# Designing a minibinder for HcaR, mutation by mutation

The target is the DNA-binding transcriptional regulator HcaR, from Pseudomonadota.

Target sequence: MAEQLRGLRSGDFMIGFAHTADVGDGVVAEPIWQDPLVIAVPARHALLVHKEVPLHELGGHPLVLCNPHACEGYCRELGRLLQAVEHKLNVVEKVSSLDMMLTLVGAGYGVGFMTATKIPVSQRPDVVIRPLAMDSAVITTYLLRSDNSNLSASLERFIDRLRDSSVG

Starting binder sequence: SKESYIYIKIVEKKDGTHWLTLTLVYKGEVHIFKVIVAKDMLIEVNAAFIIKADVNMHDDAVVKEEIVDKEKGTIVVKLISKADL

Predicted structure:
Amino acid sequence: MAEQLRGLRSGDFMIGFAHTADVGDGVVAEPIWQDPLVIAVPARHALLVHKEVPLHELGGHPLVLCNPHACEGYCRELGRLLQAVEHKLNVVEKVSSLDMMLTLVGAGYGVGFMTATKIPVSQRPDVVIRPLAMDSAVITTYLLRSDNSNLSASLERFIDRLRDSSVG
Amino acid sequence: SKESYIYIKIVEKKDGTHWLTLTLVYKGEVHIFKVIVAKDMLIEVNAAFIIKADVNMHDDAVVKEEIVDKEKGTIVVKLISKADL
Repeated sequence: MAEQLRGLRSGDFMIGFAHTADVGDGVVAEPIWQDPLVIAVPARHALLVHKEVPLHELGGHPLVLCNPHACEGYCRELGRLLQAVEHKLNVVEKVSSLDMMLTLVGAGYGVGFMTATKIPVSQRPDVVIRPLAMDSAVITTYLLRSDNSNLSASLERFIDRLRDSSVG
Repeated sequence: SKESYIYIKIVEKKDGTHWLTLTLVYKGEVHIFKVIVAKDMLIEVNAAFIIKADVNMHDDAVVKEEIVDKEKGTIVVKLISKADL
């Protein structure tokens, strides 16, 4: 994060992307995308009786989560969203990539979380994706820019199209 | 005819952030953007750039080729109009 803020303030970078709006002076964070949180479930899993998986049903099921060191911003937001059930969760593995998470889920080690934007690259015959029964379960991406930046018209047009979000 | 494409050079830094240089070429115009992406966001950002570049350059274009050069840390995505298929 500090490198992003330094680079934006210095003009080394015109824009940035992060999962936090907690930026210091001289940088503006604008929410640009909301990406629904979904659950990756092994095929033939007990949770598949649910069309949408209730958070309280996660208790007692092994979870495969992101490694906080590899996915710090995402993992922090995931933890905030799951706060109500955190004491019931059984985290059996932490992984540093989506591919490793899906591999372990498909092998039956547990269930995992991901964002809906990644569904097209997550297709596996041994994994089923389900939405969560939680309307506010979204991960927000923020567009970062210097509050003092003078962006070109072409960059402003490109940014405007990023805001016209059909995420997926 | 002039090709339209997006060229993405990616450098992964020690803290896990990605430094992107985007070259957007459209009808002979070249636009270069420097972007910094937080850890674990590269897939979403790259997908959004390809989709939005397609809308900007060709209403009917499809992504035809993606080349990843791990040694150079680059991704090349060429957009081809449906009329050229």

All structures and binding effects described here are computed predictions, not measurements.

## Design 1: I36Q

Q: What does I36Q do in the binder's third strand? The starting design has no reliable pose, so I36 has no assignable contacts.

A: It comes out behind in the prediction, and the start remains the best design so far. The pose is still uncertain, so contacts cannot explain the drop.

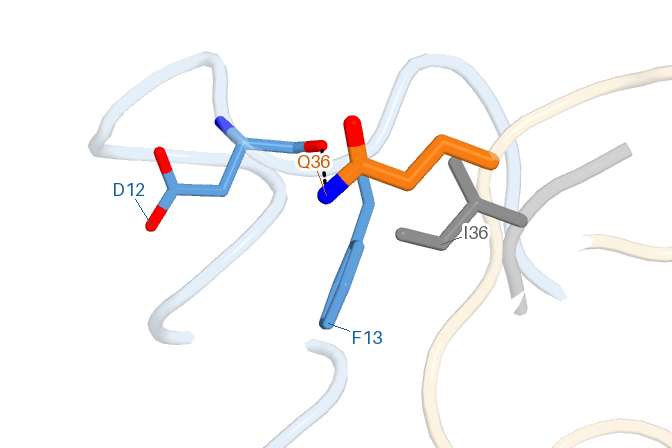
I36Q near target D12 and F13, with the old binder overlaid on the new pose, the old side chain gray, the new one orange and target residues blue. Dashes in these pictures mark polar contacts in a single prediction; only those that persist from model to model count as bonds in the text.

## Design 2: N56E + M57Y

Q: What about N56E + M57Y in the binder's helix, where neither original residue can be reliably placed against the target?

A: The modelled interaction gets stronger, and both mutations carry forward. A pose emerges in which E56 forms a salt bridge with target R161, while Y57 finds no consistent partner. The charge pairing may help, but this design cannot separate the two mutations.

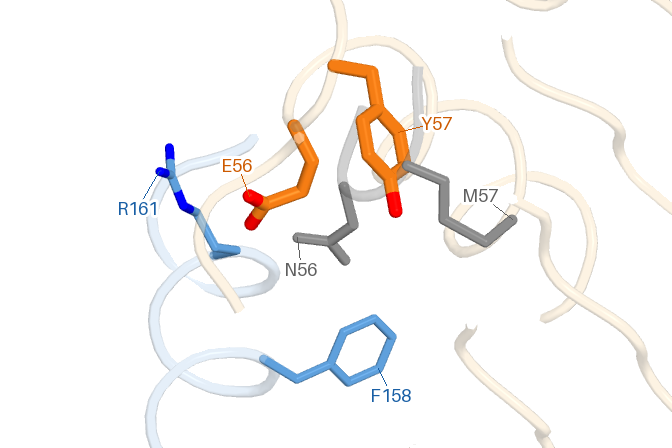
N56E + M57Y with target F158 and R161.

## Design 3: K34G + L85G

Q: Binder K34 rests on target F13 and shares a backbone hydrogen bond with target M14, while the binder's last residue, L85, has no lasting contact. How does K34G + L85G fare?

A: It falls far behind in the prediction and is dropped. The pose becomes unreliable. Glycine may loosen a strand that pairs with the target, though L85G could also contribute.

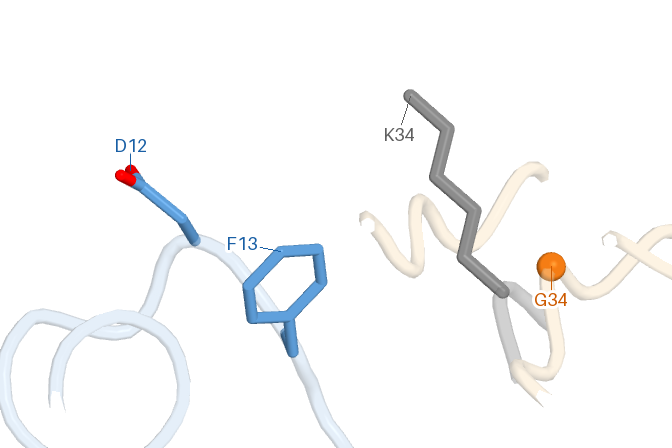
K34G with target D12 and F13.

## Design 4: F49R

Q: In the binder's helix, F49 sits against target F17, F158 and L162. What happens with F49R?

A: This design comes out ahead in the prediction, so R49 stays. It lies against target W33 and forms a salt bridge with target D35. Arginine probably suits this spot because it can both cover an aromatic ring and reach a negative charge. Binder F33 also gains contact with target F158.

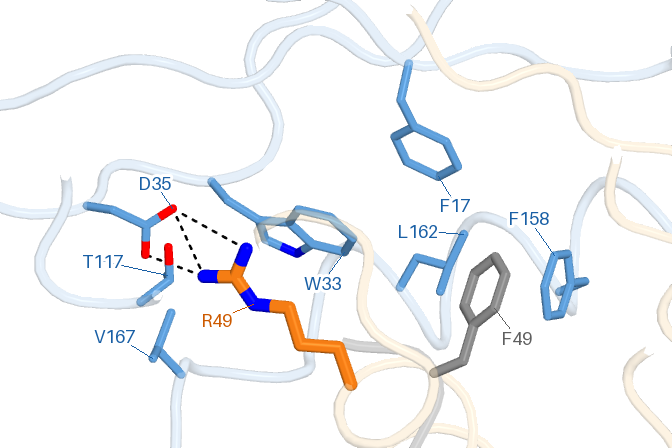
F49R among target F17, W33, D35, F158 and L162.

## Design 5: D40G

Q: Binder loop residue D40 only grazes target A70, C71 and S96. What does D40G change?

A: The modelled interaction strengthens, and G40 is kept. It merely brushes target A70, so its own contacts explain little. A more flexible loop may let the helix settle differently, as binder I50 now meets target F158.

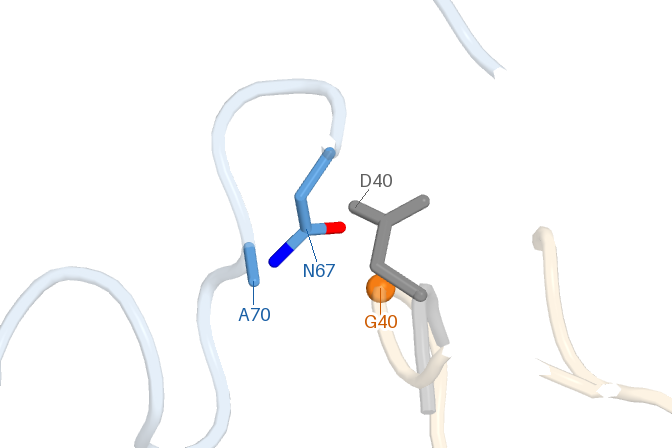
D40G near target N67 and A70, with the old binder overlaid on the new pose.

## Design 6: E56N

Q: By now, binder E56 makes only glancing contact with target S165. What follows from E56N, which restores the starting residue?

A: The prediction is about level, and E56 stays. N56 has no consistent partner, suggesting that the negative charge adds little in this pose.

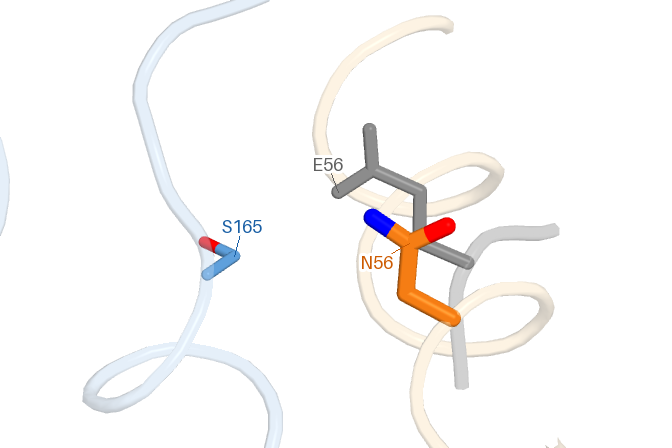
E56N with target S165.

## Design 7: N46L

Q: N46, in the binder's helix, lightly touches target F17 and W33. How does N46L compare?

A: The modelled interaction is essentially unchanged, so the mutation is not kept. Leucine nestles against both aromatic residues, but binder I36 loses its contacts with target Q4 and L8. The gains and losses may cancel.

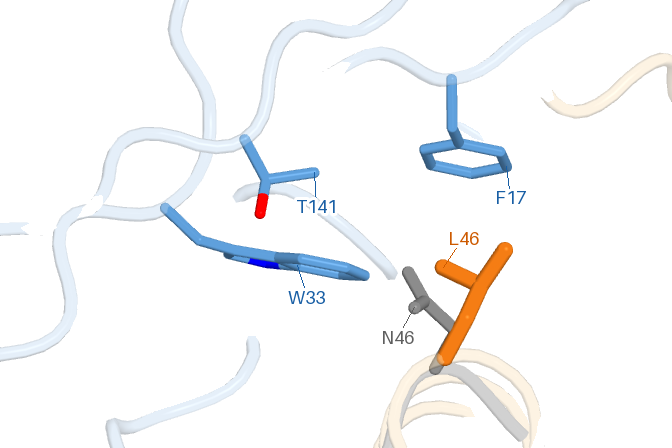
N46L with target F17, W33 and T141.

## Design 8: I36R + I50F

Q: Binder I36 touches target Q4, L8 and F13 and pairs its backbone with target I15 and F17. Binder I50 leans on target F158. What does I36R + I50F do?

A: The modelled interaction gets much weaker, and both are discarded. No dependable pose remains. A charge in a largely hydrophobic patch or a bulky ring under the helix could each be responsible.

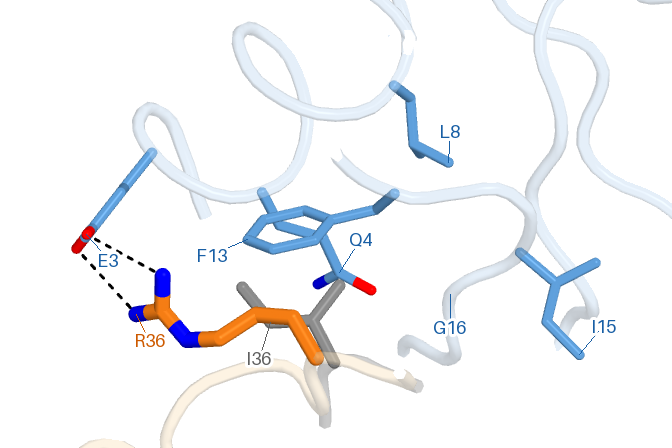
I36R with target Q4, L8, F13 and I15.

## Design 9: I43D + E56N

Q: Binder loop residue I43 has no regular partner, and E56 just grazes target S165. Where does I43D + E56N land?

A: It lands ahead in the prediction and becomes the best design so far. D43 forms a salt bridge with target K118, and N56 makes a backbone hydrogen bond to target R161. E56N alone made little difference on the same background in design 6, which points to I43D and its new charge pair.

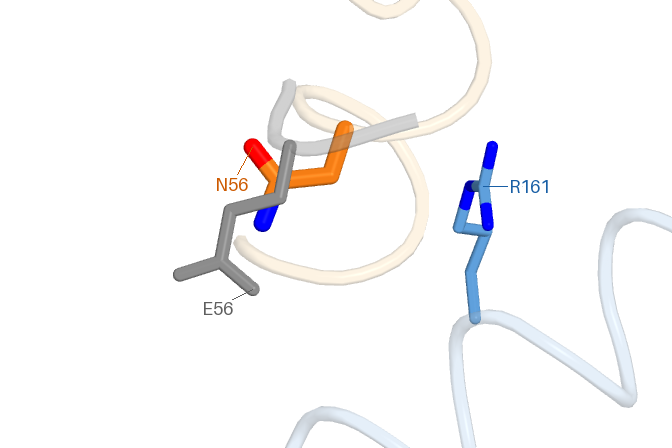
E56N beside target R161, with the old binder overlaid on the new pose.

## Design 10: W19A + N46L

Q: W19, in the binder's second strand, contacts target F13, while binder N46 now rests on target W33. What comes of W19A + N46L?

A: The pair strengthens the modelled interaction, and both carry forward. A19 still touches target F13, and L46 spans target F17 and W33. Binder K13 and D15 also reach target E3. Removing tryptophan's bulk may let the sheet sit closer. N46L alone was neutral, but on an earlier background, so the credit remains unassigned.

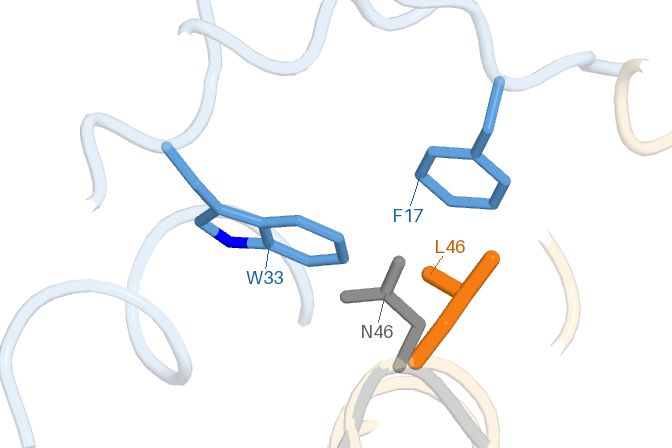
N46L with target F17 and W33.

## Design 11: R49H + Y57E

Q: Binder R49 engages target W33 and D35, and binder Y57 now lies across target S154, R157 and F158. How does R49H + Y57E perform?

A: The prediction puts it far behind, and neither mutation stays. H49 keeps target W33 and hydrogen-bonds to target S165, but the salt bridge disappears. E57 touches only target R161. Losing the charge pair and losing the aromatic packing could both matter.

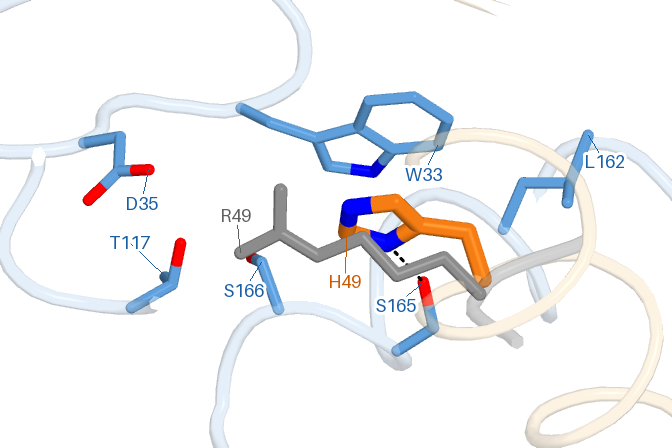
R49H with target W33, D35, S165 and S166.

## Design 12: A53M

Q: A53, in the binder's helix, sits against target F158, R161 and L162. What is the effect of A53M?

A: The modelled interaction weakens sharply, so alanine stays. Methionine reaches target S165 but loses target F158, and binder D43 loses its salt bridge with target K118. The longer side chain probably pushes the helix out of position.

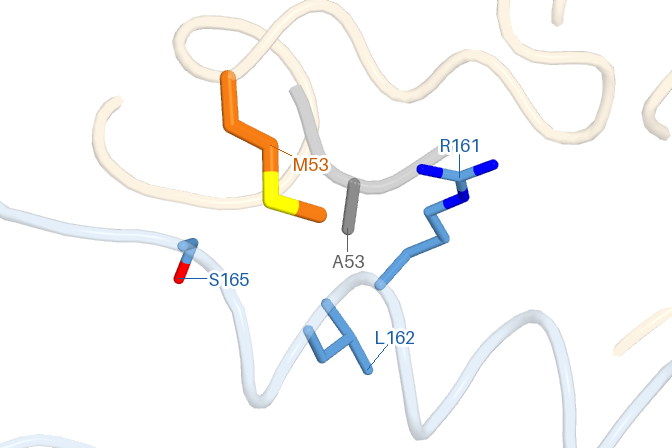
A53M with target R161, L162 and S165, and the old binder overlaid on the new pose.

## Design 13: I36T + V62I

Q: Binder I36 contacts target Q4, L8 and F13 alongside its backbone pairing, while V62, in the binder's fourth strand, has no stable contact. What does I36T + V62I bring?

A: It roughly ties in the prediction, leaving the best design so far unchanged. T36 reproduces isoleucine's contacts, and I62 remains unengaged. Threonine, like isoleucine, is beta-branched and suits strands, which may preserve the backbone hydrogen bonds.

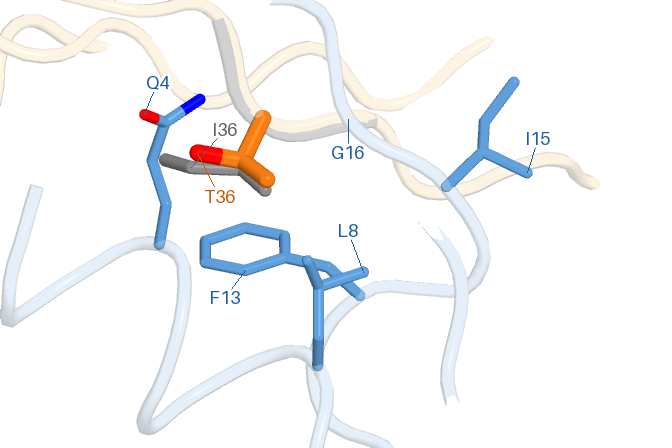
I36T with target Q4, L8, F13 and I15.

## Design 14: G40N + A53H

Q: Binder G40 skims target P68, H69 and C71, and binder A53 meets target F158, R161 and L162. What about G40N + A53H?

A: This pair comes out far behind in the prediction and is set aside. N40 only brushes the target loop, while H53 trades alanine's partners for target S165. The salt bridge to target K118 goes too. The resemblance to A53M suggests crowding, although G40N may share the blame.

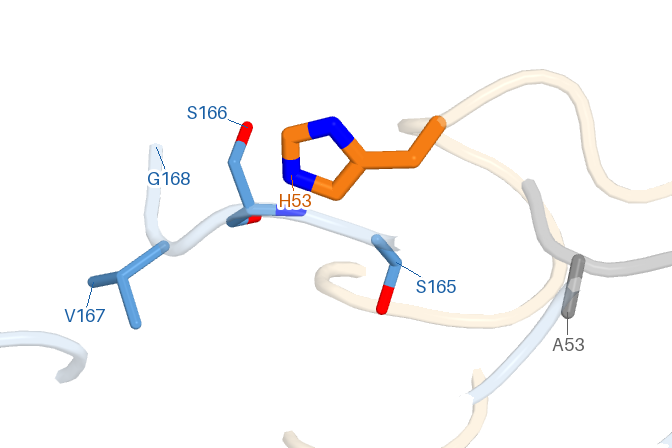
A53H with target S165, S166, V167 and G168.

## Design 15: S4N + A53G

Q: Binder loop residue S4 has no lasting contact, while A53 rests on target F158, R161 and L162. How does S4N + A53G turn out?

A: The modelled interaction gets weaker, and neither is kept. N4 finds no partner, and G53 hardly reaches alanine's neighbors. Binder R49 also loses its salt bridge. Glycine may leave a gap and destabilize the helix, though its effect is not isolated.

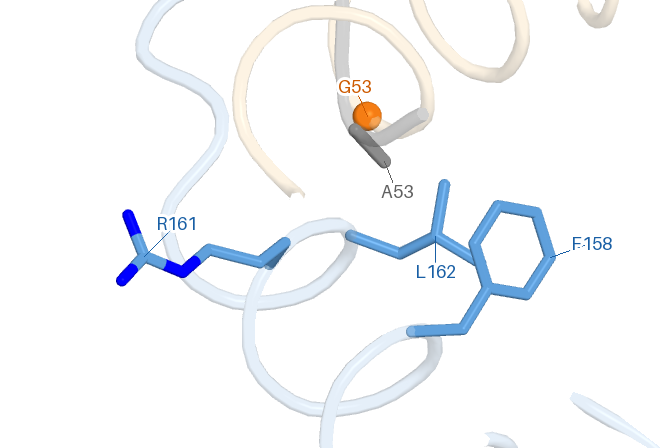
A53G with target F158, R161 and L162.

## Design 16: F33D + A38L

Q: Binder strand residue F33 contacts target M14, S154, L155 and F158. Binder loop residue A38 touches target A18 and pairs its backbone with target F17. What happens with F33D + A38L?

A: A much weaker modelled interaction rules the pair out. The pose shifts: D33 has no consistent contact, and L38 takes up the backbone pairing with target I15 and F17 previously made by binder I36. Aspartate probably suits the hydrophobic patch poorly, and leucine may encourage the strand to slip.

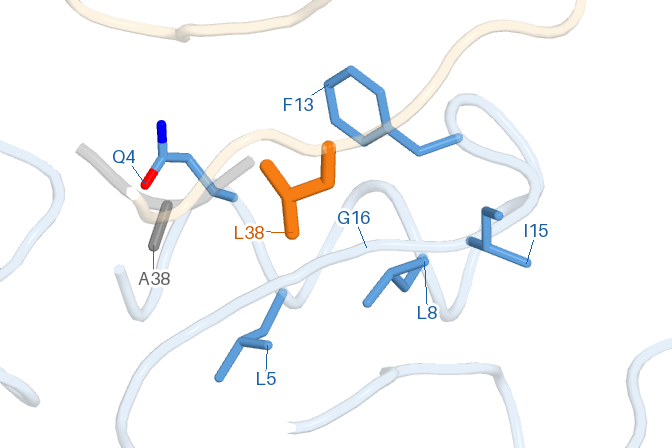
A38L with target Q4, L8, F13, I15 and G16, and the old binder overlaid on the new pose.

## What HcaR wants from a binder

Design 10 is the overall best, far ahead of the start in the prediction and with a confidently modelled interface. It carries W19A + D40G + I43D + N46L + F49R + M57Y, with position 56 back to asparagine.

Final binder sequence: SKESYIYIKIVEKKDGTHALTLTLVYKGEVHIFKVIVAKGMLDEVLAARIIKADVNYHDDAVVKEEIVDKEKGTIVVKLISKADL

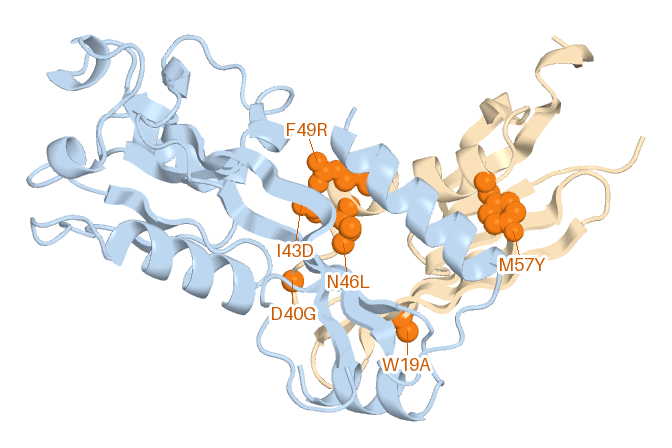
The final complex, with the target pale blue, the binder pale orange and side chains that differ from the start as orange spheres.

The predictions favor a binder whose residues 34, 36 and 38 pair backbone to backbone with target M14, I15 and F17. A beta-branched side chain suits binder position 36, and aromatic F33 covers the patch around target L155 and F158. A small residue suffices at binder position 19, and glycine is preferred to aspartate at 40.

Along the binder's helix, the favored combination is leucine at 46 against target F17 and W33, tyrosine at 57 against target R157 and F158, and alanine at 53, where space appears tight. Charges are favored where they meet an opposite charge: binder D43 with target K118, and binder R49 with target D35.

The predictions argue against bulk at binder position 53. With less certainty, because these mutations came in pairs, they also disfavor glycine at 34 or 53, a charge at 33 or 36, larger residues at 38 or 50, and giving up R49 and Y57 together.